# Substitutions in a minibinder against a gamma-glutamylcyclotransferase family protein

The target is a gamma-glutamylcyclotransferase family protein from Galendromus occidentalis.

Target sequence: MVIPAALGIYYQNISMPKVFFYGTLKRGEPNEHVLRNPGLGLVSFIAEAKTVQKFPLTIASEFNLPYLLLKPGQGNRIHGEIFEVENLSILDEFESCPRYYTRVEELVELENGELINVWLYALEGFKLELLERPLLSSYSSSGTHGLAYRRGAGQNPQHRYQVMKSEDDGVDDCLRGPPR

Starting binder sequence: MKNLTKEEKYKEVAKKVNEVIKKYNIKVDEGFDEILKKQSPILFAMVMDALKIEDDKLYKKVEDEIYNIFKEYGV

Folding the sequences together gives this model.
């Protein structure tokens, strides 16, 4: 039996990007509206999960934003949420990827133990002193960490200099864009 | 659905977004007018990021109204 049309539909559904969010874009977090942005296309919540690999997750900058630092093997396994996002390139634009955030593929573990590959956004060029800050396994803007999220980062990209190594060399365009 | 060009759709969205800003007396970040002139695939997110709303219930109400504007024009 030949099922070219059914196979095409099946193939498209299987290949939809899955993205892991650990910060302010999660359901009930301050920037969840970003995932409603029509330019992203179809967006749907899949599951809660945690990373297989350990990463440093910390709250930093004057806006108290969560940052996952691309230093695998340090910190904690990170709790987050998996979404399907149709237009990954538009999400990259929102995250100022690749110049600000780096998008990497990682294994995550679902509550039932299933492992799946997902995309996540992490900060690669970060200031090393961020590793000296408290490291989290899970972020909530309403958590007891005492670092309440502050809105307003979207019009003040200067906060990105507080977390990135480069302070003056040709970073203007990559550091402009909406906050995570 | 209206027979509008893409540019006309963004102009109508900007007009209606400004009506919401006025309706709720919302304070906005500096440069908000320039944001509204952009024809960006992330415009909805950019607009919401530029609103200075501290009350979570008001924020969600405004988010829904603005989302519906974007949905109406398909942008």
């Amino acid at each position: 039996m030949v099922i070219p049309a059914a196979l095409g539909i099946y193939y498209q559904n299987i290949s939809m990007p899955k993205v892991f969010f650990y910060g302010t874009l999660k359901r009930g977090e301050p920037n969840e509206h970003v995932l409603r942005n029509p330019g992203l296309g179809l967006v749907s919540f899949i599951a809660e999960a945690k990373t297989v690999q350990k990463f440093p997750l910390t709250i930093a900058s004057e806006f108290n934003l969560p940052y996952l630092l691309l230093k695998p093997g340090q910190g904690n396994r990170i709790h987050g949420e998996i979404f399907e996002v149709e237009n990954l390139s538009i999400l990259d634009e929102f995250e100022s990827c690749p110049r600000y955030y780096t998008r990497v593929e990682e294994l995550v573990e679902l509550e039932n133990g299933e492992l799946i590959n997902v995309w996540l956004y992490a900060l690669e060029g970060f200031k090393l002193e961020l590793l000296e800050r408290p490291l989290l396994s899970s972020y909530s803007s309403s958590g007891t960490h005492g670092l309440a999220y502050r809105r307003g980062a979207g019009q003040n990209p200067q906060h990105r200099y507080q977390v990135m190594k480069s302070e003056d060399d040709g970073v203007d365009d990559c550091l402009r864009g909406p906050p995570r | 659905m209206k027979n509008l060009t893409k540019e006309e759709k963004y102009k109508e969205v900007a007009k209606k977004v400004n009506e919401v800003i006025k309706k709720y007396n919302i304070k906005v970040d500096e440069g908000f007018d320039e944001i509204l002139k952009k024809q960006s695939p992330i415009l909805f997110a950019m607009v919401m990021d530029a609103l200075k709303i501290e009350d979570d219930k008001l924020y969600k109400k405004v988010e829904d109204e603005i989302y519906n504007i974007f949905k109406e024009y398909g942008v």

Every structure here, and every gain, loss or tie, is computed rather than measured.

1. M48T changes a methionine in the binder's third helix that rests against target H33. The mutant is predicted to stick far worse than the working design, for now the starting sequence. Threonine still touches H33 and even adds a hydrogen bond, but that apparently cannot replace a long, flexible, nonpolar side chain.

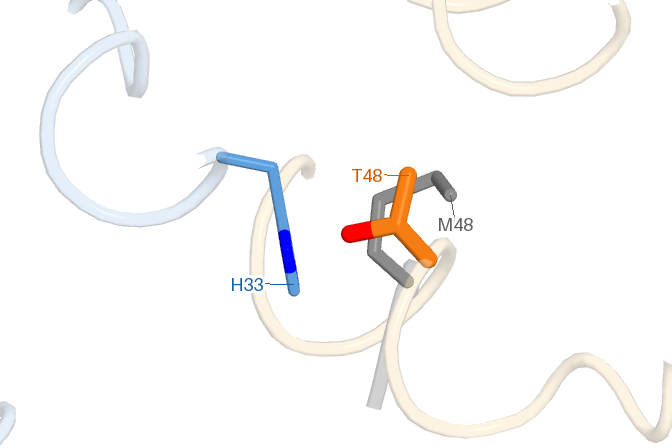
M48T beside target H33, with the old side chain in gray, the new one in orange and target residues in blue. Each close-up shows one of several predicted models, with close polar atoms joined by dashes; the text counts only contacts that most of the models share.

2. A45R replaces an alanine in the same helix that nestles against target V34, N37 and F94, with its backbone hydrogen-bonded to N37. The prediction is a far looser binder. The mutant has no reliable docked position, which suggests that the space around the alanine's methyl group cannot take a long, charged side chain.

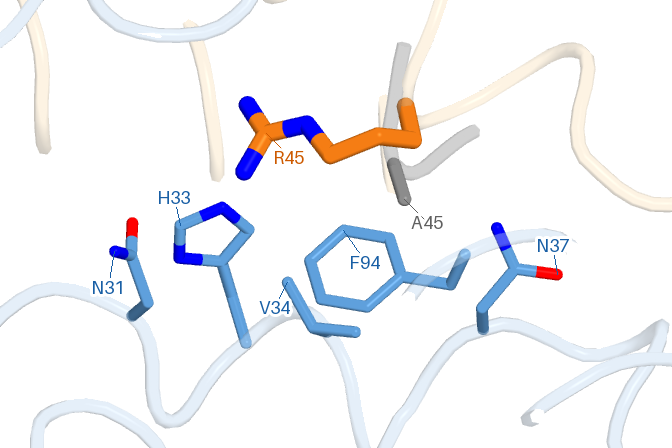
A45R with target N31, H33, V34, N37 and F94.

3. E30S+F44Y+K60L alters three binder sites. E30 grazes target Q155, F44 lies against target H33, R36, N37 and P38, and K60 forms a salt bridge with target E32 while sitting near the like-charged R36. Interaction is expected to be strongly disfavoured, and the binder's placement becomes uncertain. A hydroxyl might crowd the snug site around F44, but the substitutions cannot be judged separately.

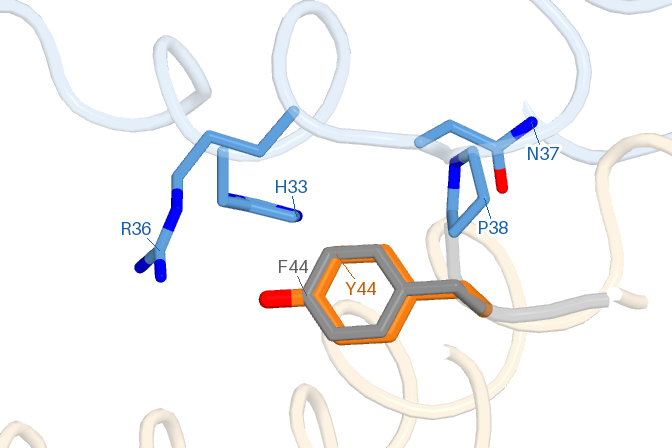
F44Y with target H33, R36, N37 and P38.

4. I35P falls in the binder's second helix, where isoleucine only brushes target Q155. This binder is predicted to hold on far more weakly than the working design, and it finds no dependable pose. So faint a contact hardly explains the loss. More likely, proline disrupts the helix, since it lacks the backbone NH that helical hydrogen bonding needs.

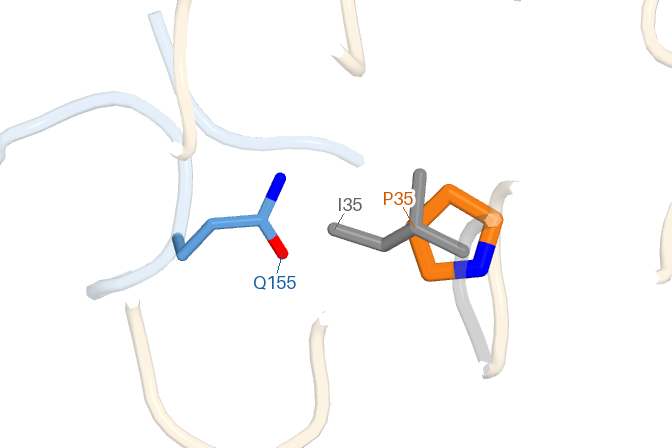
I35P with target Q155.

5. D29S+A45H+K60W changes the binder's loop aspartate against target Q155, the alanine beside target V34, N37 and F94, and the lysine paired with target E32. The computed result is much looser binding, with no clear docking arrangement. Histidine at 45 is a plausible culprit given the arginine result, though either of the other substitutions could contribute.

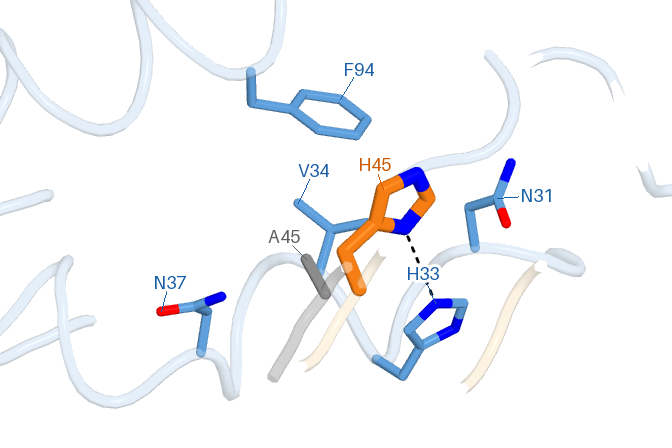
A45H with target N31, H33, V34, N37 and F94.

6. A45L puts a nonpolar side chain in place of the binder alanine facing target V34, N37 and F94. Association is predicted to be heavily disfavoured, and again no trustworthy pose emerges. Leucine should suit valine and phenylalanine neighbours chemically, so size looks like the problem shared by all three replacements at 45. The working design is still the starting sequence.

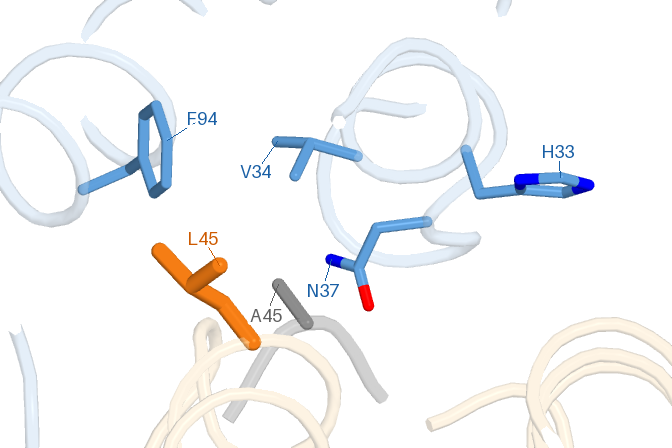
A45L with target H33, V34, N37 and F94.

7. Y59F removes the hydroxyl from a tyrosine in the binder's fourth helix that hydrogen-bonds to target H33 and leans on target R151. The mutant is predicted to stick better and becomes the working design. Phenylalanine packs against both H33 and R151, while binder A45 loses touch with target V34. The ring seems to be what matters, and the hydrogen bond may not have repaid the cost of taking a hydroxyl out of water.

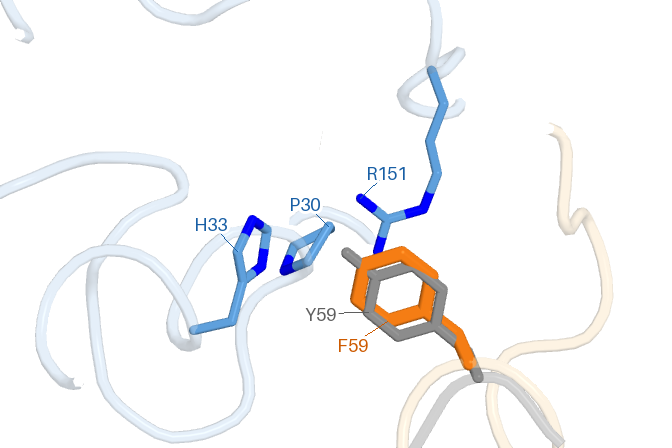
Y59F with target P30, H33 and R151.

8. D29Y replaces the binder's loop aspartate, which in the working design both touches and hydrogen-bonds to target Q155. The prediction is a tighter binder, so Y29 is carried forward. Tyrosine lies against target G152 and Q155, and binder M46 picks up target P179, although the salt bridge from binder K60 to target E32 disappears. A broad ring may cover this patch better than a short, charged side chain.

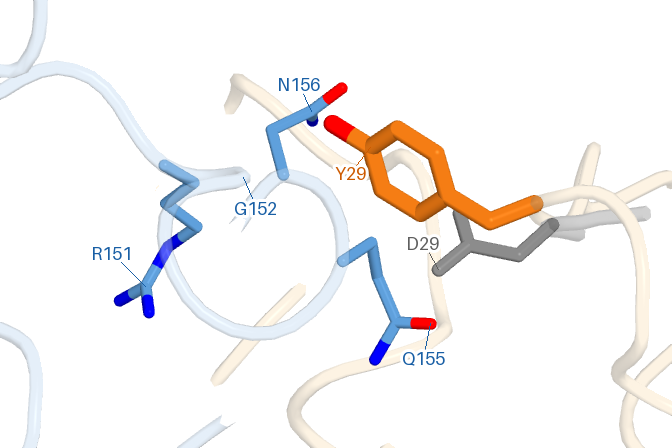
D29Y with target R151, G152, Q155 and N156.

9. Y67S shrinks a tyrosine in the binder's fourth helix that rests on target R36. Interaction is expected to be much less favourable than in the working design. Serine scarcely reaches R36. Binder K60 regains target E32, but binder A45 stops packing on target N37 and binder D49 loses its hydrogen bond to target H33. The ring probably gave the arginine a broad face to lie against.

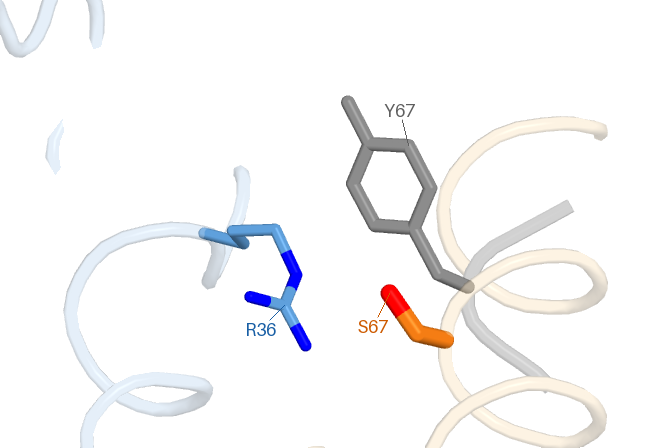
Y67S with target R36.

10. P41S swaps a binder loop proline that touches target I90 and hydrogen-bonds through its backbone to target N37. The mutant is predicted to stick about as well as the working design and is not adopted. Serine preserves both interactions, though binder M46 slips off target P179. Proline's rigid ring appears dispensable here.

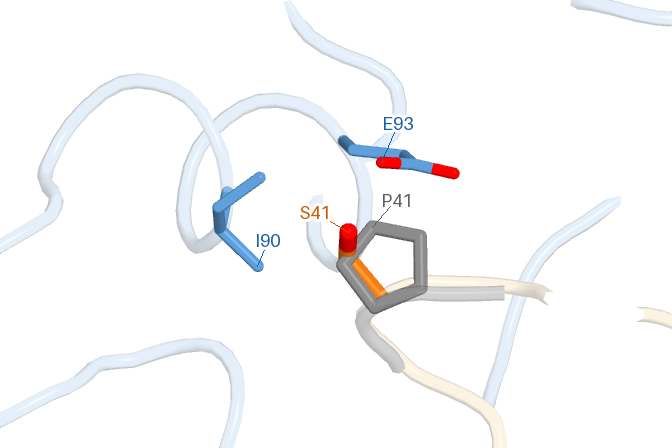
P41S with target I90 and E93.

11. P41S+I42L+E63S combines that substitution with two more. Binder I42 sits against target E93 and F94, while binder E63 touches target H33 and forms a salt bridge with target R36. The computed outcome is tighter binding, and all three enter the working design. S41 keeps the proline's contacts, L42 adds target I90, and S63 gives up the salt bridge and only skims H33. Binder D49 moves its hydrogen bond from H33 to target Q155, binder F70 meets target P38, and binder A45 no longer packs on target N37. Since P41S alone was neutral, the gain may come from leucine's fit, from S63 or from the combination.

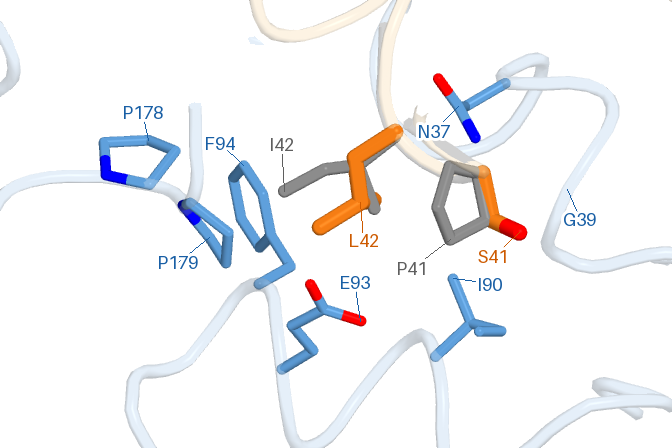
I42L and P41S with target N37, G39, I90, E93, F94, P178 and P179.

12. M46K changes a methionine in the binder's third helix that now has only glancing contact with target R180. Interaction is predicted to be essentially unaffected, and M46 stays. Lysine comes near target E93 without forming a salt bridge, and binder A45 packs on target N37 again. Position 46 seems too peripheral for the added charge to matter.

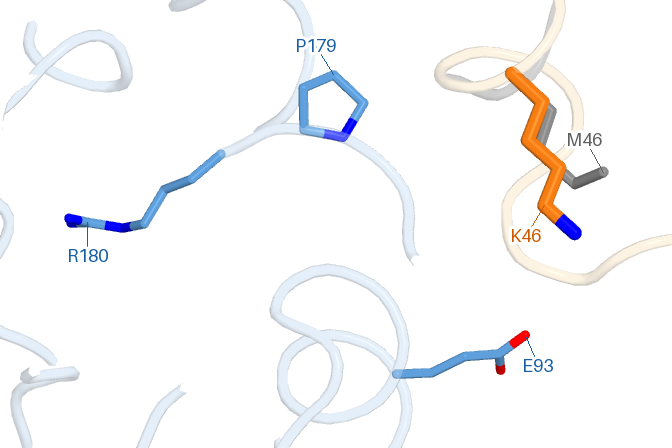
M46K with target E93, P179 and R180.

13. Y10F removes a hydroxyl in the binder's first helix, at a site with no lasting target contact. The mutant is predicted to hold on about as well as the working design, which keeps Y10. Phenylalanine makes no steady contact either, so the target probably cannot sense the difference.

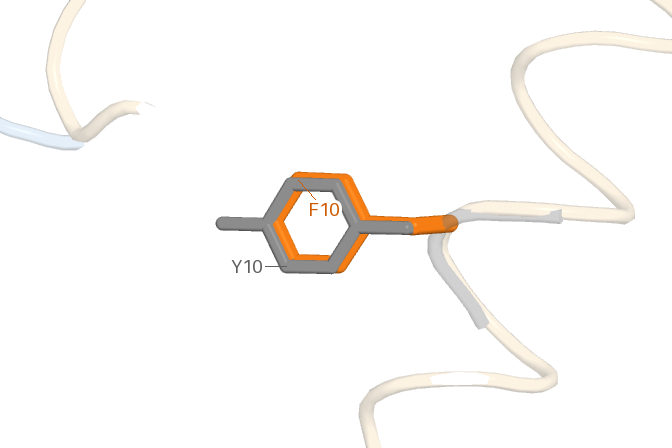
Y10F, with no target residue close enough to be drawn.

14. Y29H exchanges the binder tyrosine lying against target Q155 for a smaller, more polar ring. Computed binding is on par with the working design, and Y29 remains. Histidine also rests on Q155, suggesting that a flat ring serves here and need not be tyrosine.

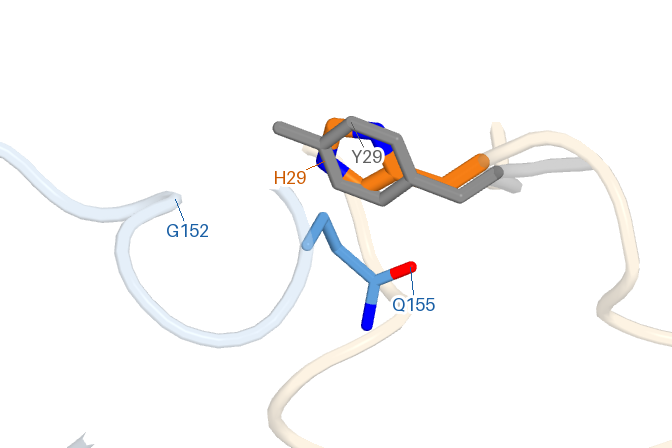
Y29H with target G152 and Q155.

15. L42F+M48H+Y67E changes the binder leucine against target I90, E93 and F94, the methionine on target H33, and the tyrosine on target R36. Interaction is expected to be strongly disfavoured, so none is kept. Each new residue retains its predecessor's partners, and E67 adds a salt bridge to R36 while binder D64 loses its own. The contacts do not single out a cause, but the earlier losses at 48 and 67 make those sites reasonable suspects.

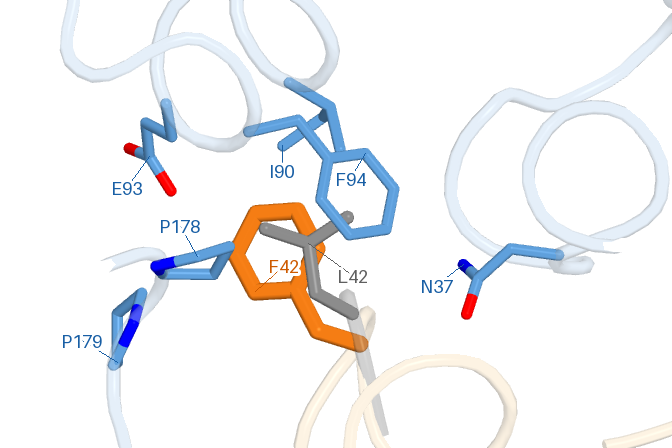
L42F with target N37, I90, E93, F94, P178 and P179.

16. F44I replaces the binder phenylalanine that spans target H33, R36, N37 and P38. The mutant is predicted to stick far worse than the working design and is set aside. Isoleucine keeps P38 and N37, including the backbone hydrogen bond, but no longer reaches H33 or R36. The neighbouring binder residues rearrange: S41 trades its backbone bond to N37 for one to target G39, while L42 and L43 engage N37. These new contacts apparently cannot make up for the ring's reach.

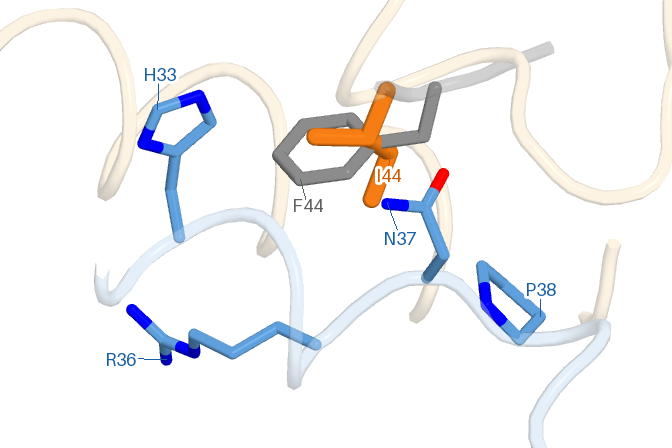
F44I with target H33, R36, N37 and P38.

The best design overall is mutant 11, which carries D29Y+P41S+I42L+Y59F+E63S. It is predicted to bind far better than the starting design, with a confidently modelled interface.

Final binder sequence: MKNLTKEEKYKEVAKKVNEVIKKYNIKVYEGFDEILKKQSSLLFAMVMDALKIEDDKLFKKVSDEIYNIFKEYGV

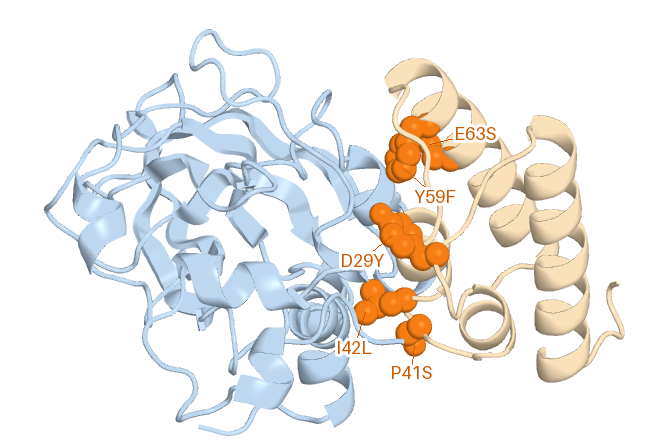
The final complex, with the target in pale blue, the binder in pale orange and side chains that differ from the start as orange spheres.

The predictions favour a binder that covers the target's stretch from H33 to P38 with well-fitted, mostly nonpolar side chains. On the binder, that means phenylalanine at 44 across the whole stretch, methionine at 48 on target H33, and phenylalanine at 59 against target H33 and R151. Target R36 is best served by a ring at binder position 67, with binder D64 supplying a salt bridge, and binder F70 adds contact with target P38.

Binder position 45 should stay as small as alanine, probably so that the backbone at 41, 44 and 45 can hydrogen-bond to target N37. Proline or serine will do at 41. Leucine at 42 fits against target I90, E93 and F94, though its benefit was never isolated. Near target Q155, the predictions favour tyrosine or histidine at binder position 29, and binder D49 contributes a hydrogen bond. Binder positions 10 and 46 tolerate the substitutions tried.

The changes to avoid are bulk at 45, proline in the helix at 35, and smaller side chains at 44, 48 or 67. An extra hydrogen bond or salt bridge is no guarantee of better predicted binding, and on this surface good packing generally appears to count for more.